# Substitutions in a minibinder against a Bacillaceae WXG100 protein

The target belongs to the proteins of 100 residues with WXG (WXG100) and comes from Bacillaceae.

Target sequence, possibly a single domain: MNPGLLAGPQKIKVSDEQLTEMLSTYQALNNEIQSMLTDFFQPLESLVDEGAFTGKTAEAFTEYCTLLRSYLEARYHLSFEEIKLTIEQFHTTLKEIDQLRI

Starting binder, the first template: SPPEEEARALEAAAKLSYGAIVAMSPDPTEEEERKAERNFEFAGEVFGPDVAGEITNMKRRAKELKAKL

Modelled complex:
């Protein structure tokens, strides 16, 4: 009898295959997030490039878009298990930024 | 540019941010979703149809992402 093969609830174990699948899923989600952010900001960048805004307004708008994208990107560099918690905290933090409408 | 135009553009940027954050949130309330929708509407009006189109794409894509989490 092989005692090692009968250890506890084997249905709960995390195998290398499960870990690889989780990491692959995380990478696919991260790639889609990057693609979505690129597509989201592309027409905003085009507005600036085409001269829709000039002077200090264009500079402020460009800086704002850069900071927002960087902030959203930074929230995705966390572990897979922490993504949900991070999104909830992010929502709270950026409500405070919304209060700075100047 | 005129101060009103600058203020409106910066207001639209702030509202766009709120909308994007809510769209990417896992469980927004109905009130948050309604505010996000009004804010997206405002931003689309100010920034034009290409931005409005990508707002729509982002909402759909974010919903699909949430289904995978």

Every structure and binding outcome described here is predicted by computation rather than measured.

## Trial 1: L16S and F47L

What happens when the binder takes L16S in helix 1 and F47L in helix 2?

Predicted affinity falls sharply. In the template, Leu16 rests against target Phe40 and Leu44, while Phe47 meets target Leu44, Leu47, Phe53 and Phe61. The variant cannot be placed reliably on the target. Lost hydrophobic packing is a likely cause, though this trial cannot separate the substitutions. Neither is kept.

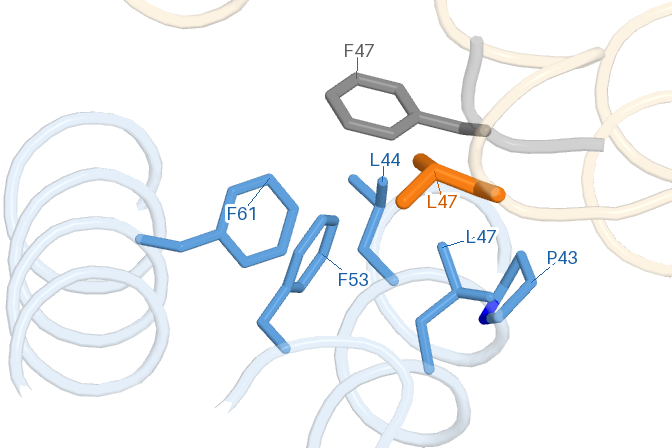
F47L laid onto the template's pose, with the old side chain gray, the new one orange, and target Leu44, Leu47, Phe53 and Phe61 blue. In every panel, a dashed line is a polar contact in that particular model; the description keeps to bonds found in a majority of the models.

## Trial 2: S17L and R61T

How does S17L in helix 1 fare alongside R61T in helix 3?

The pair comes out far behind in the prediction and is dropped. Binder Ser17 hydrogen-bonds to target Tyr64, and binder Arg61 forms salt bridges with target Glu32 and Asp39. Leucine is bulkier than serine and threonine is uncharged, so either could matter, but the variant has no dependable binding geometry to examine.

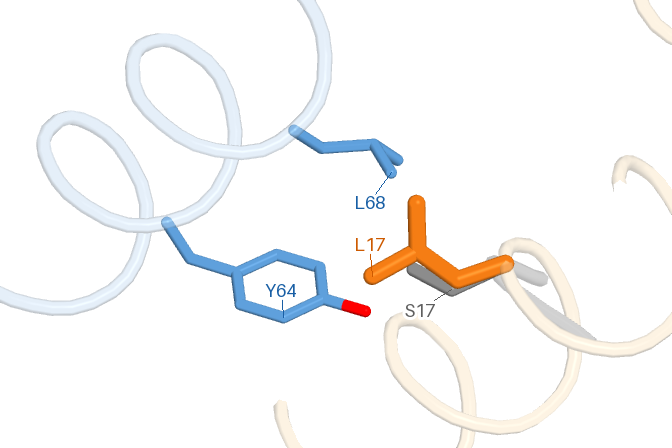
S17L laid onto the template's pose beside target Tyr64 and Leu68.

## Trial 3: I55W

What does I55W do in helix 3?

It is expected to reduce affinity, so the template stays. Ile55 only grazes target Phe40, and with tryptophan the binder's placement becomes uncertain. The large indole ring may be hard to accommodate here.

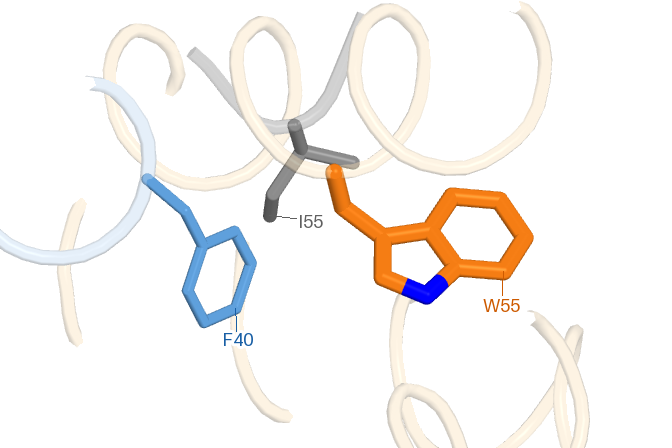
I55W with target Phe40.

## Trial 4: M58F

How does the prediction respond to M58F in helix 3?

Predicted affinity rises, and this variant becomes the template. Both side chains lie against target Met36 and Phe40. Since the partners are unchanged, the gain may come from a rigid aromatic ring fitting this hydrophobic patch better than flexible methionine.

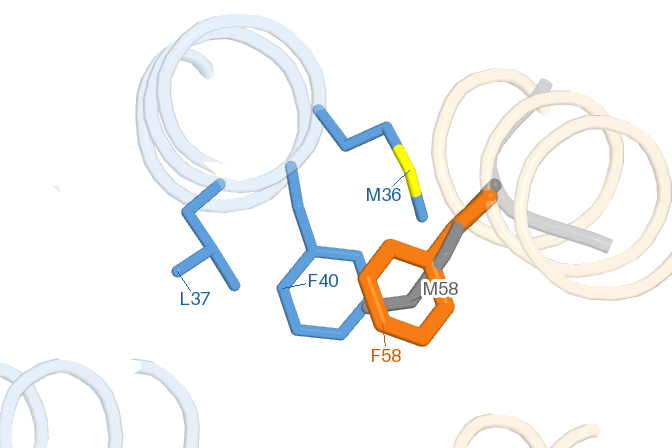
M58F with target Met36, Leu37 and Phe40.

## Trial 5: V51L and L65V

What follows from combining V51L and L65V in helix 3?

Predicted affinity decreases greatly, and both are discarded. Val51 touches target Pro43 and Leu44, whereas Leu51 retains only the latter. Val65 still reaches target Leu29 and Ile33. Elsewhere, binder Ala20 loses target Phe40, binder Glu54 loses target Asp39, and binder Glu64 approaches the like-charged target Glu32. The pair may disturb how the helices sit.

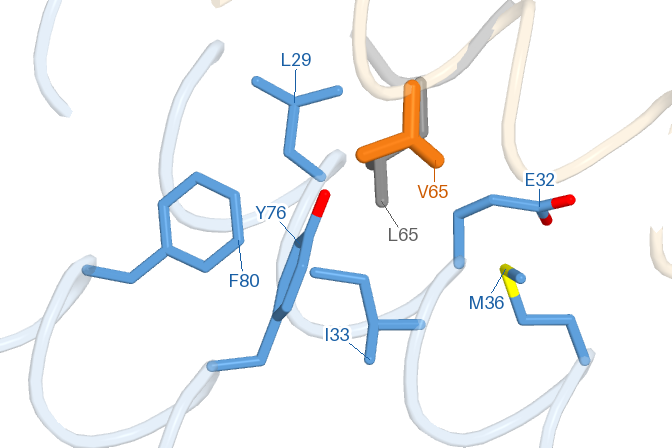
L65V with target Leu29, Glu32, Ile33 and Met36.

## Trial 6: E54G and L65I

Where do E54G and L65I, both in helix 3, leave the design?

It comes out ahead in the prediction and becomes the template. Glu54 lies against target Asp39 and Pro43, while Gly54 merely brushes target Phe40. Ile65 keeps leucine's contacts with target Leu29 and Ile33 and adds target Glu32 and Met36. Binder Leu69 also reaches target Leu29. Removing a negative charge beside an aspartate could help, as could broader packing, but neither effect is isolated.

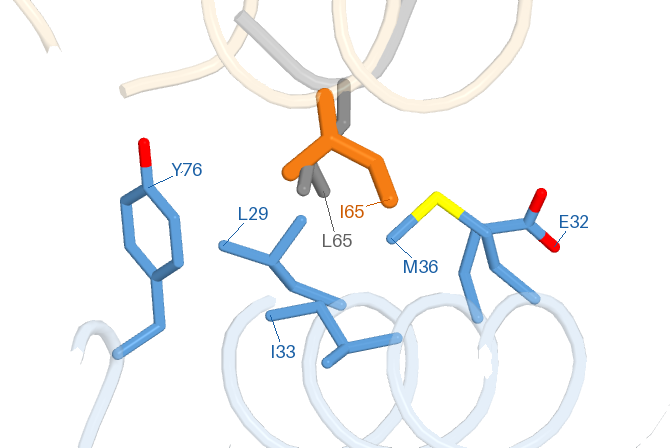
L65I with target Leu29, Glu32, Ile33 and Met36.

## Trial 7: K68R

What is the effect of K68R at the end of helix 3?

Predicted affinity is essentially unchanged, and Lys68 stays. Either residue leans on target Leu29, presumably through the hydrocarbon stretch that both long side chains offer.

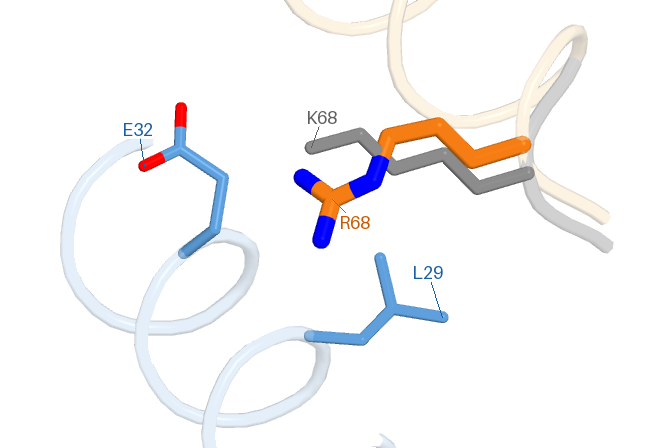
K68R with target Leu29 and Glu32.

## Trial 8: K66A

How does K66A in helix 3 compare with the template?

The two come out level in the prediction, so the template is retained. Lys66 makes only glancing contact with target Tyr76, and alanine has no consistent target partner. The lysine appears to contribute little to the interface.

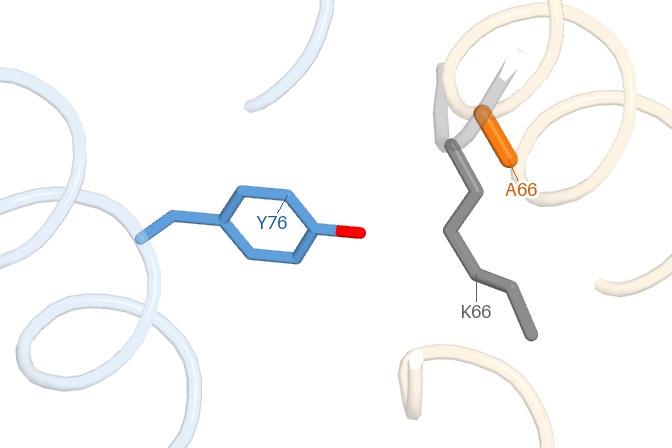
K66A with target Tyr76.

## Trial 9: A13L

What happens with A13L in helix 1?

Predicted affinity increases, and Leu13 joins the template. Ala13 contacts target Phe61 and Tyr64. Leucine keeps both and extends to target Cys65, probably filling hydrophobic space that a methyl group leaves open.

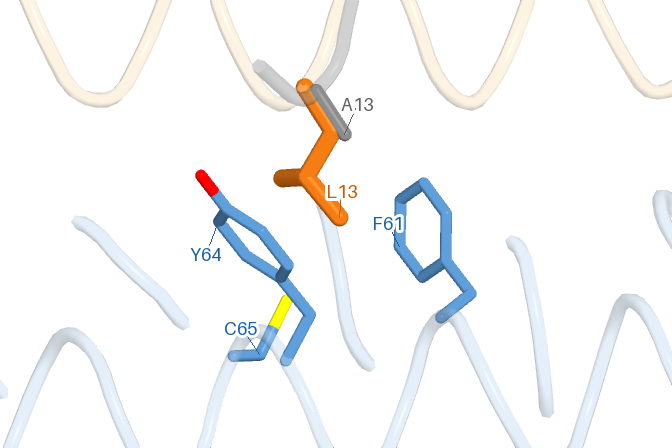
A13L with target Phe61, Tyr64 and Cys65.

## Trial 10: F47L

How does F47L in helix 2 fare on its own?

Predicted affinity holds about steady, and Phe47 is retained. Leucine keeps target Leu47 and Phe61 but loses target Leu44 and Phe53. Binder Leu10 gains contacts with target Thr57 and Phe61, perhaps compensating. This points to L16S as the main liability in trial 1, although the template has since changed.

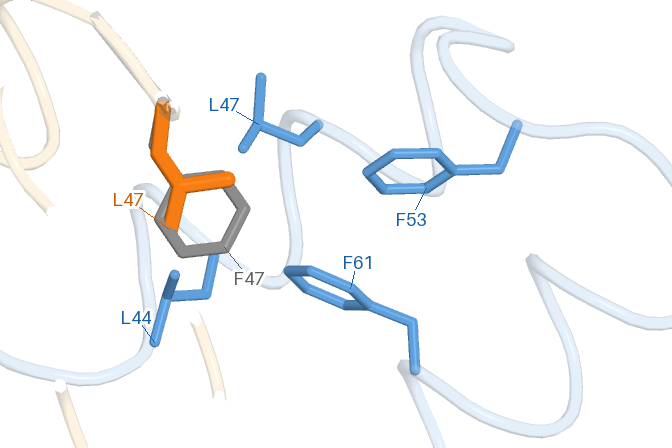
F47L with target Leu44, Leu47, Phe53 and Phe61.

## Trial 11: S17N

What does S17N do in helix 1?

The substitution is expected to reduce affinity and is not adopted. Ser17 hydrogen-bonds to target Tyr64 and nestles between it and target Leu68, while asparagine touches only the leucine. Binder Leu13, Ser25 and Leu69 also lose their respective contacts with target Cys65, Arg75 and Phe80. The larger amide may nudge the binder out of position.

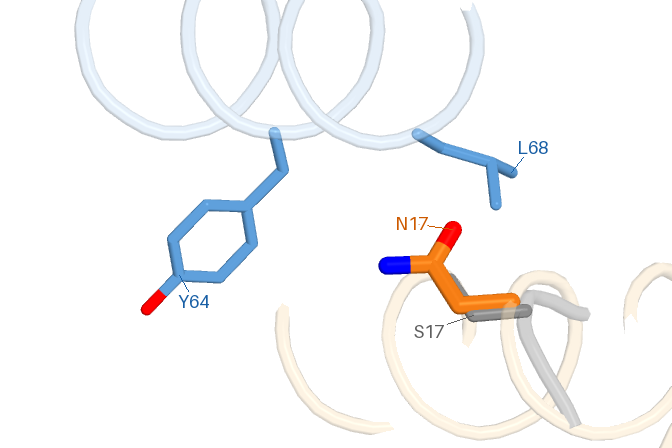
S17N with target Tyr64 and Leu68.

## Trial 12: R61M and I65A

What results from pairing R61M with I65A in helix 3?

Predicted affinity falls steeply, so the template stands. Met61 keeps contact with target Met36 but lacks arginine's salt bridges to target Glu32 and Asp39 and its hydrogen bond to target Ser35. Ile65 sits against target Glu32, Ile33 and Met36, whereas alanine scarcely reaches target Leu29 and Ile33. A new salt bridge from binder Lys68 to target Glu32 apparently cannot offset the combined losses.

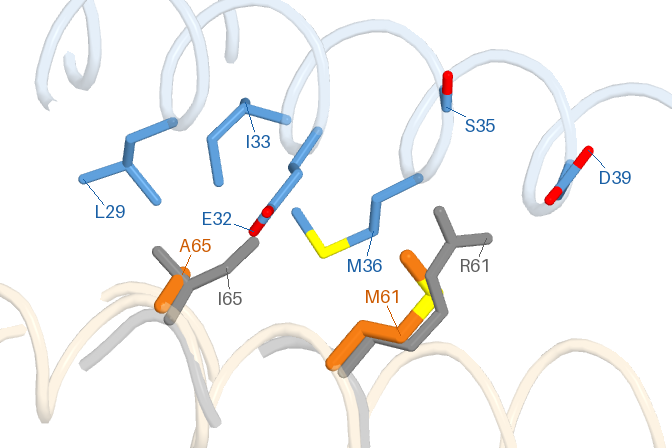
R61M and I65A with target Glu32, Ile33, Ser35, Met36 and Asp39.

## Trial 13: E6S

How does the design respond to E6S in helix 1?

Little change in affinity is predicted, and Glu6 stays. Both residues touch target Thr57 and hydrogen-bond to it, suggesting that this contact needs neither glutamate's length nor its charge.

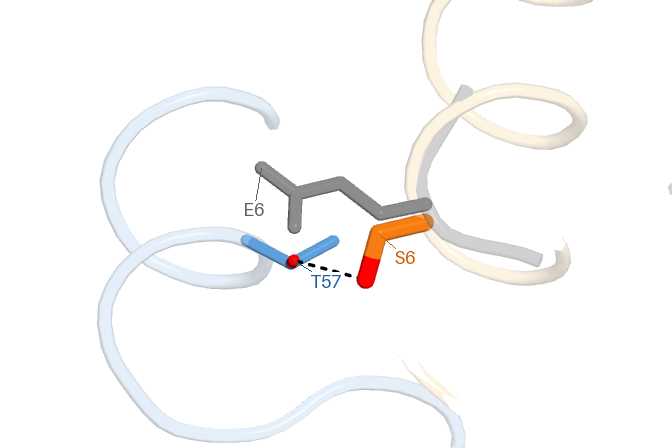
E6S with target Thr57.

## Trial 14: L13M and V51Y

What comes of L13M in helix 1 together with V51Y in helix 3?

The variant comes out behind in the prediction and is set aside. Met13 keeps leucine's partners and adds target Leu44. Tyr51 keeps valine's and adds target Phe40, including a hydrogen bond to its backbone. Binder Leu10 and Ala14 gain contacts too. However, binder Ser17 parts from target Tyr64, and binder Ser25 loses its hydrogen bond to target Arg75. The new contacts may come at the expense of the overall fit, with neither substitution singled out.

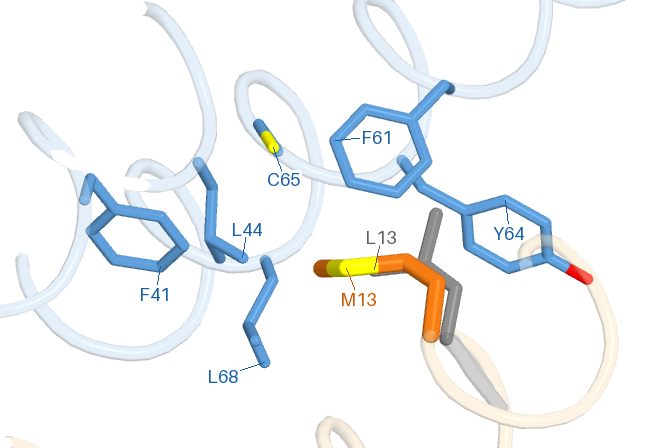
L13M with target Leu44, Phe61, Tyr64 and Cys65.

## Trial 15: S17A

What is the effect of S17A in helix 1?

Predicted affinity stays about the same, and the template keeps serine. Alanine still fits against target Tyr64 and Leu68, although serine's hydrogen bond disappears, as does the one from binder Ser25 to target Arg75. Taken with S17N, this suggests that small size matters more here than hydrogen bonding.

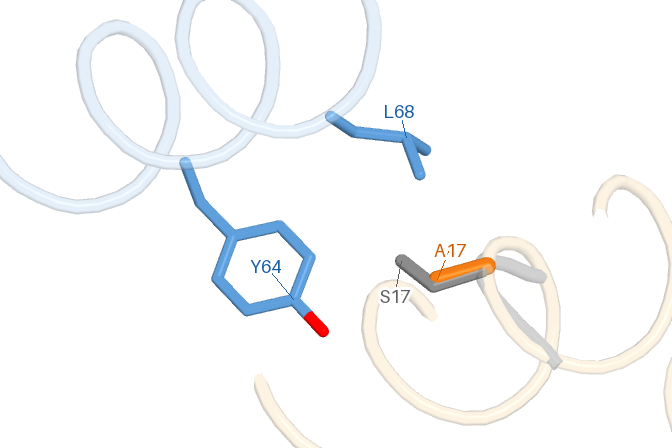
S17A with target Tyr64 and Leu68.

## Trial 16: I21V and I55W

How do I21V in helix 1 and I55W in helix 3 fare together?

They are expected to reduce affinity greatly, and neither is kept. Val21 touches target Tyr71 just as isoleucine does, while Trp55 loses isoleucine's faint contact with target Phe40 and finds no stable replacement. These contacts do not explain so large a drop. Trial 3 implicates tryptophan, but valine may contribute.

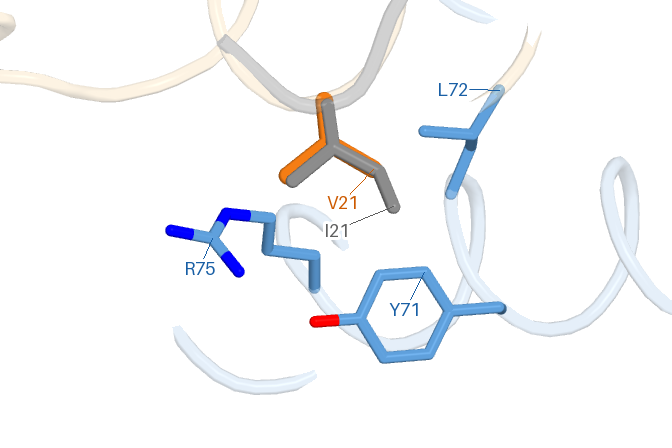
I21V with target Tyr71, Leu72 and Arg75.

## Trial 17: D50E

Where does D50E in helix 3 leave the design?

It finishes roughly even in the prediction, so Asp50 remains. Either acid only skims target Pro43, consistent with a peripheral position. A new contact between binder Ile21 and target Leu68 brings no evident benefit.

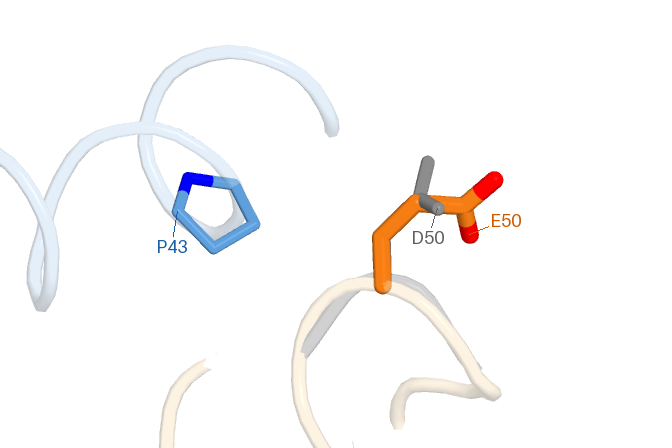
D50E with target Pro43.

## Trial 18: K68R

What does K68R do now that the template carries Leu13?

Predicted affinity again hardly moves, and lysine is retained. Arginine preserves the contact with target Leu29. Binder Leu69 loses target Phe80, apparently at little cost.

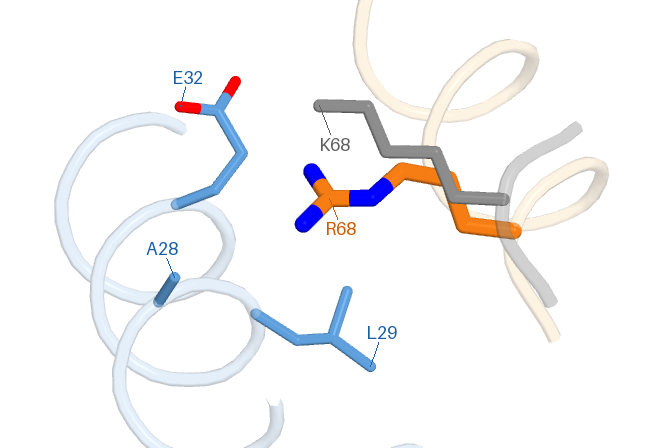
K68R with target Ala28, Leu29 and Glu32.

## Trial 19: F58R

How does F58R in helix 3 compare with the template?

It comes out far behind in the prediction and is discarded. Phe58 covers target Met36 and Phe40, and with arginine no trustworthy bound arrangement emerges. Burying a charge against this nonpolar patch is probably costly.

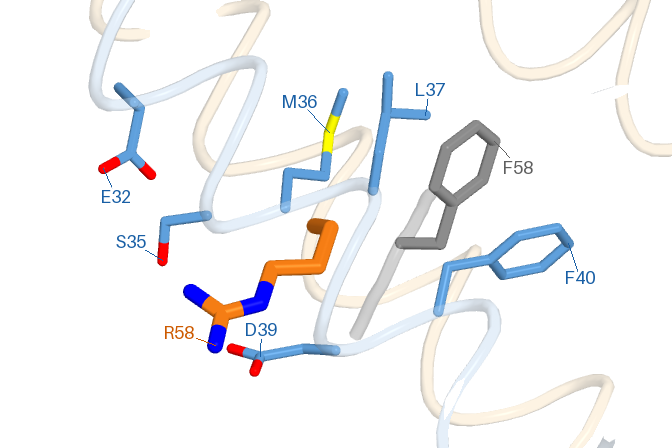
F58R laid onto the template's pose near target Met36, Leu37, Asp39 and Phe40.

## The best design and what the target wants

The best design carries A13L, E54G, M58F and L65I, and its predicted affinity is far above that of the start.

Its sequence: SPPEEEARALEALAKLSYGAIVAMSPDPTEEEERKAERNFEFAGEVFGPDVAGGITNFKRRAKEIKAKL

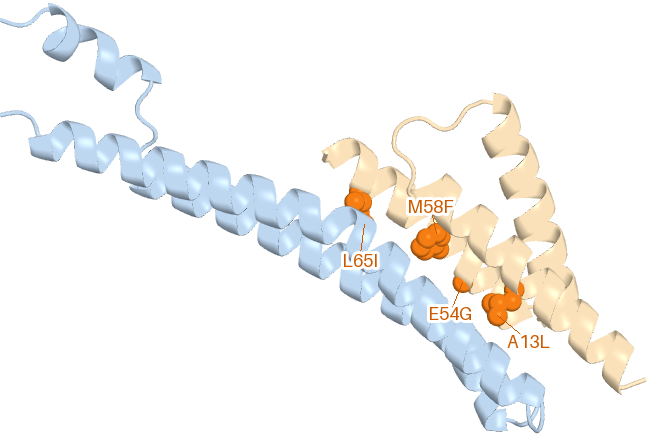
The whole final complex, with the target pale blue, the binder pale orange, and side chains that differ from the start as orange spheres.

The predictions favor a hydrophobic binder face with carefully matched side-chain sizes. They prefer phenylalanine at position 58 against target Met36 and Phe40, and leucine at 13 against target Phe61, Tyr64 and Cys65. Position 17 suits a small residue, serine or alanine, while 47 accepts phenylalanine or leucine.

Paired substitutions give less direct support to hydrophobic Leu16, Val51 and Ile65, to Gly54 in place of an acid near target Asp39, and to a positive Arg61 bridging target Glu32 and Asp39. Binder positions 6, 50, 66 and 68 tolerate the changes tried.

The predictions disfavor arginine at 58, tryptophan at 55 and larger side chains at 17. They also count against combinations that make 16 polar, enlarge 51, remove the charge at 61 or shrink 65.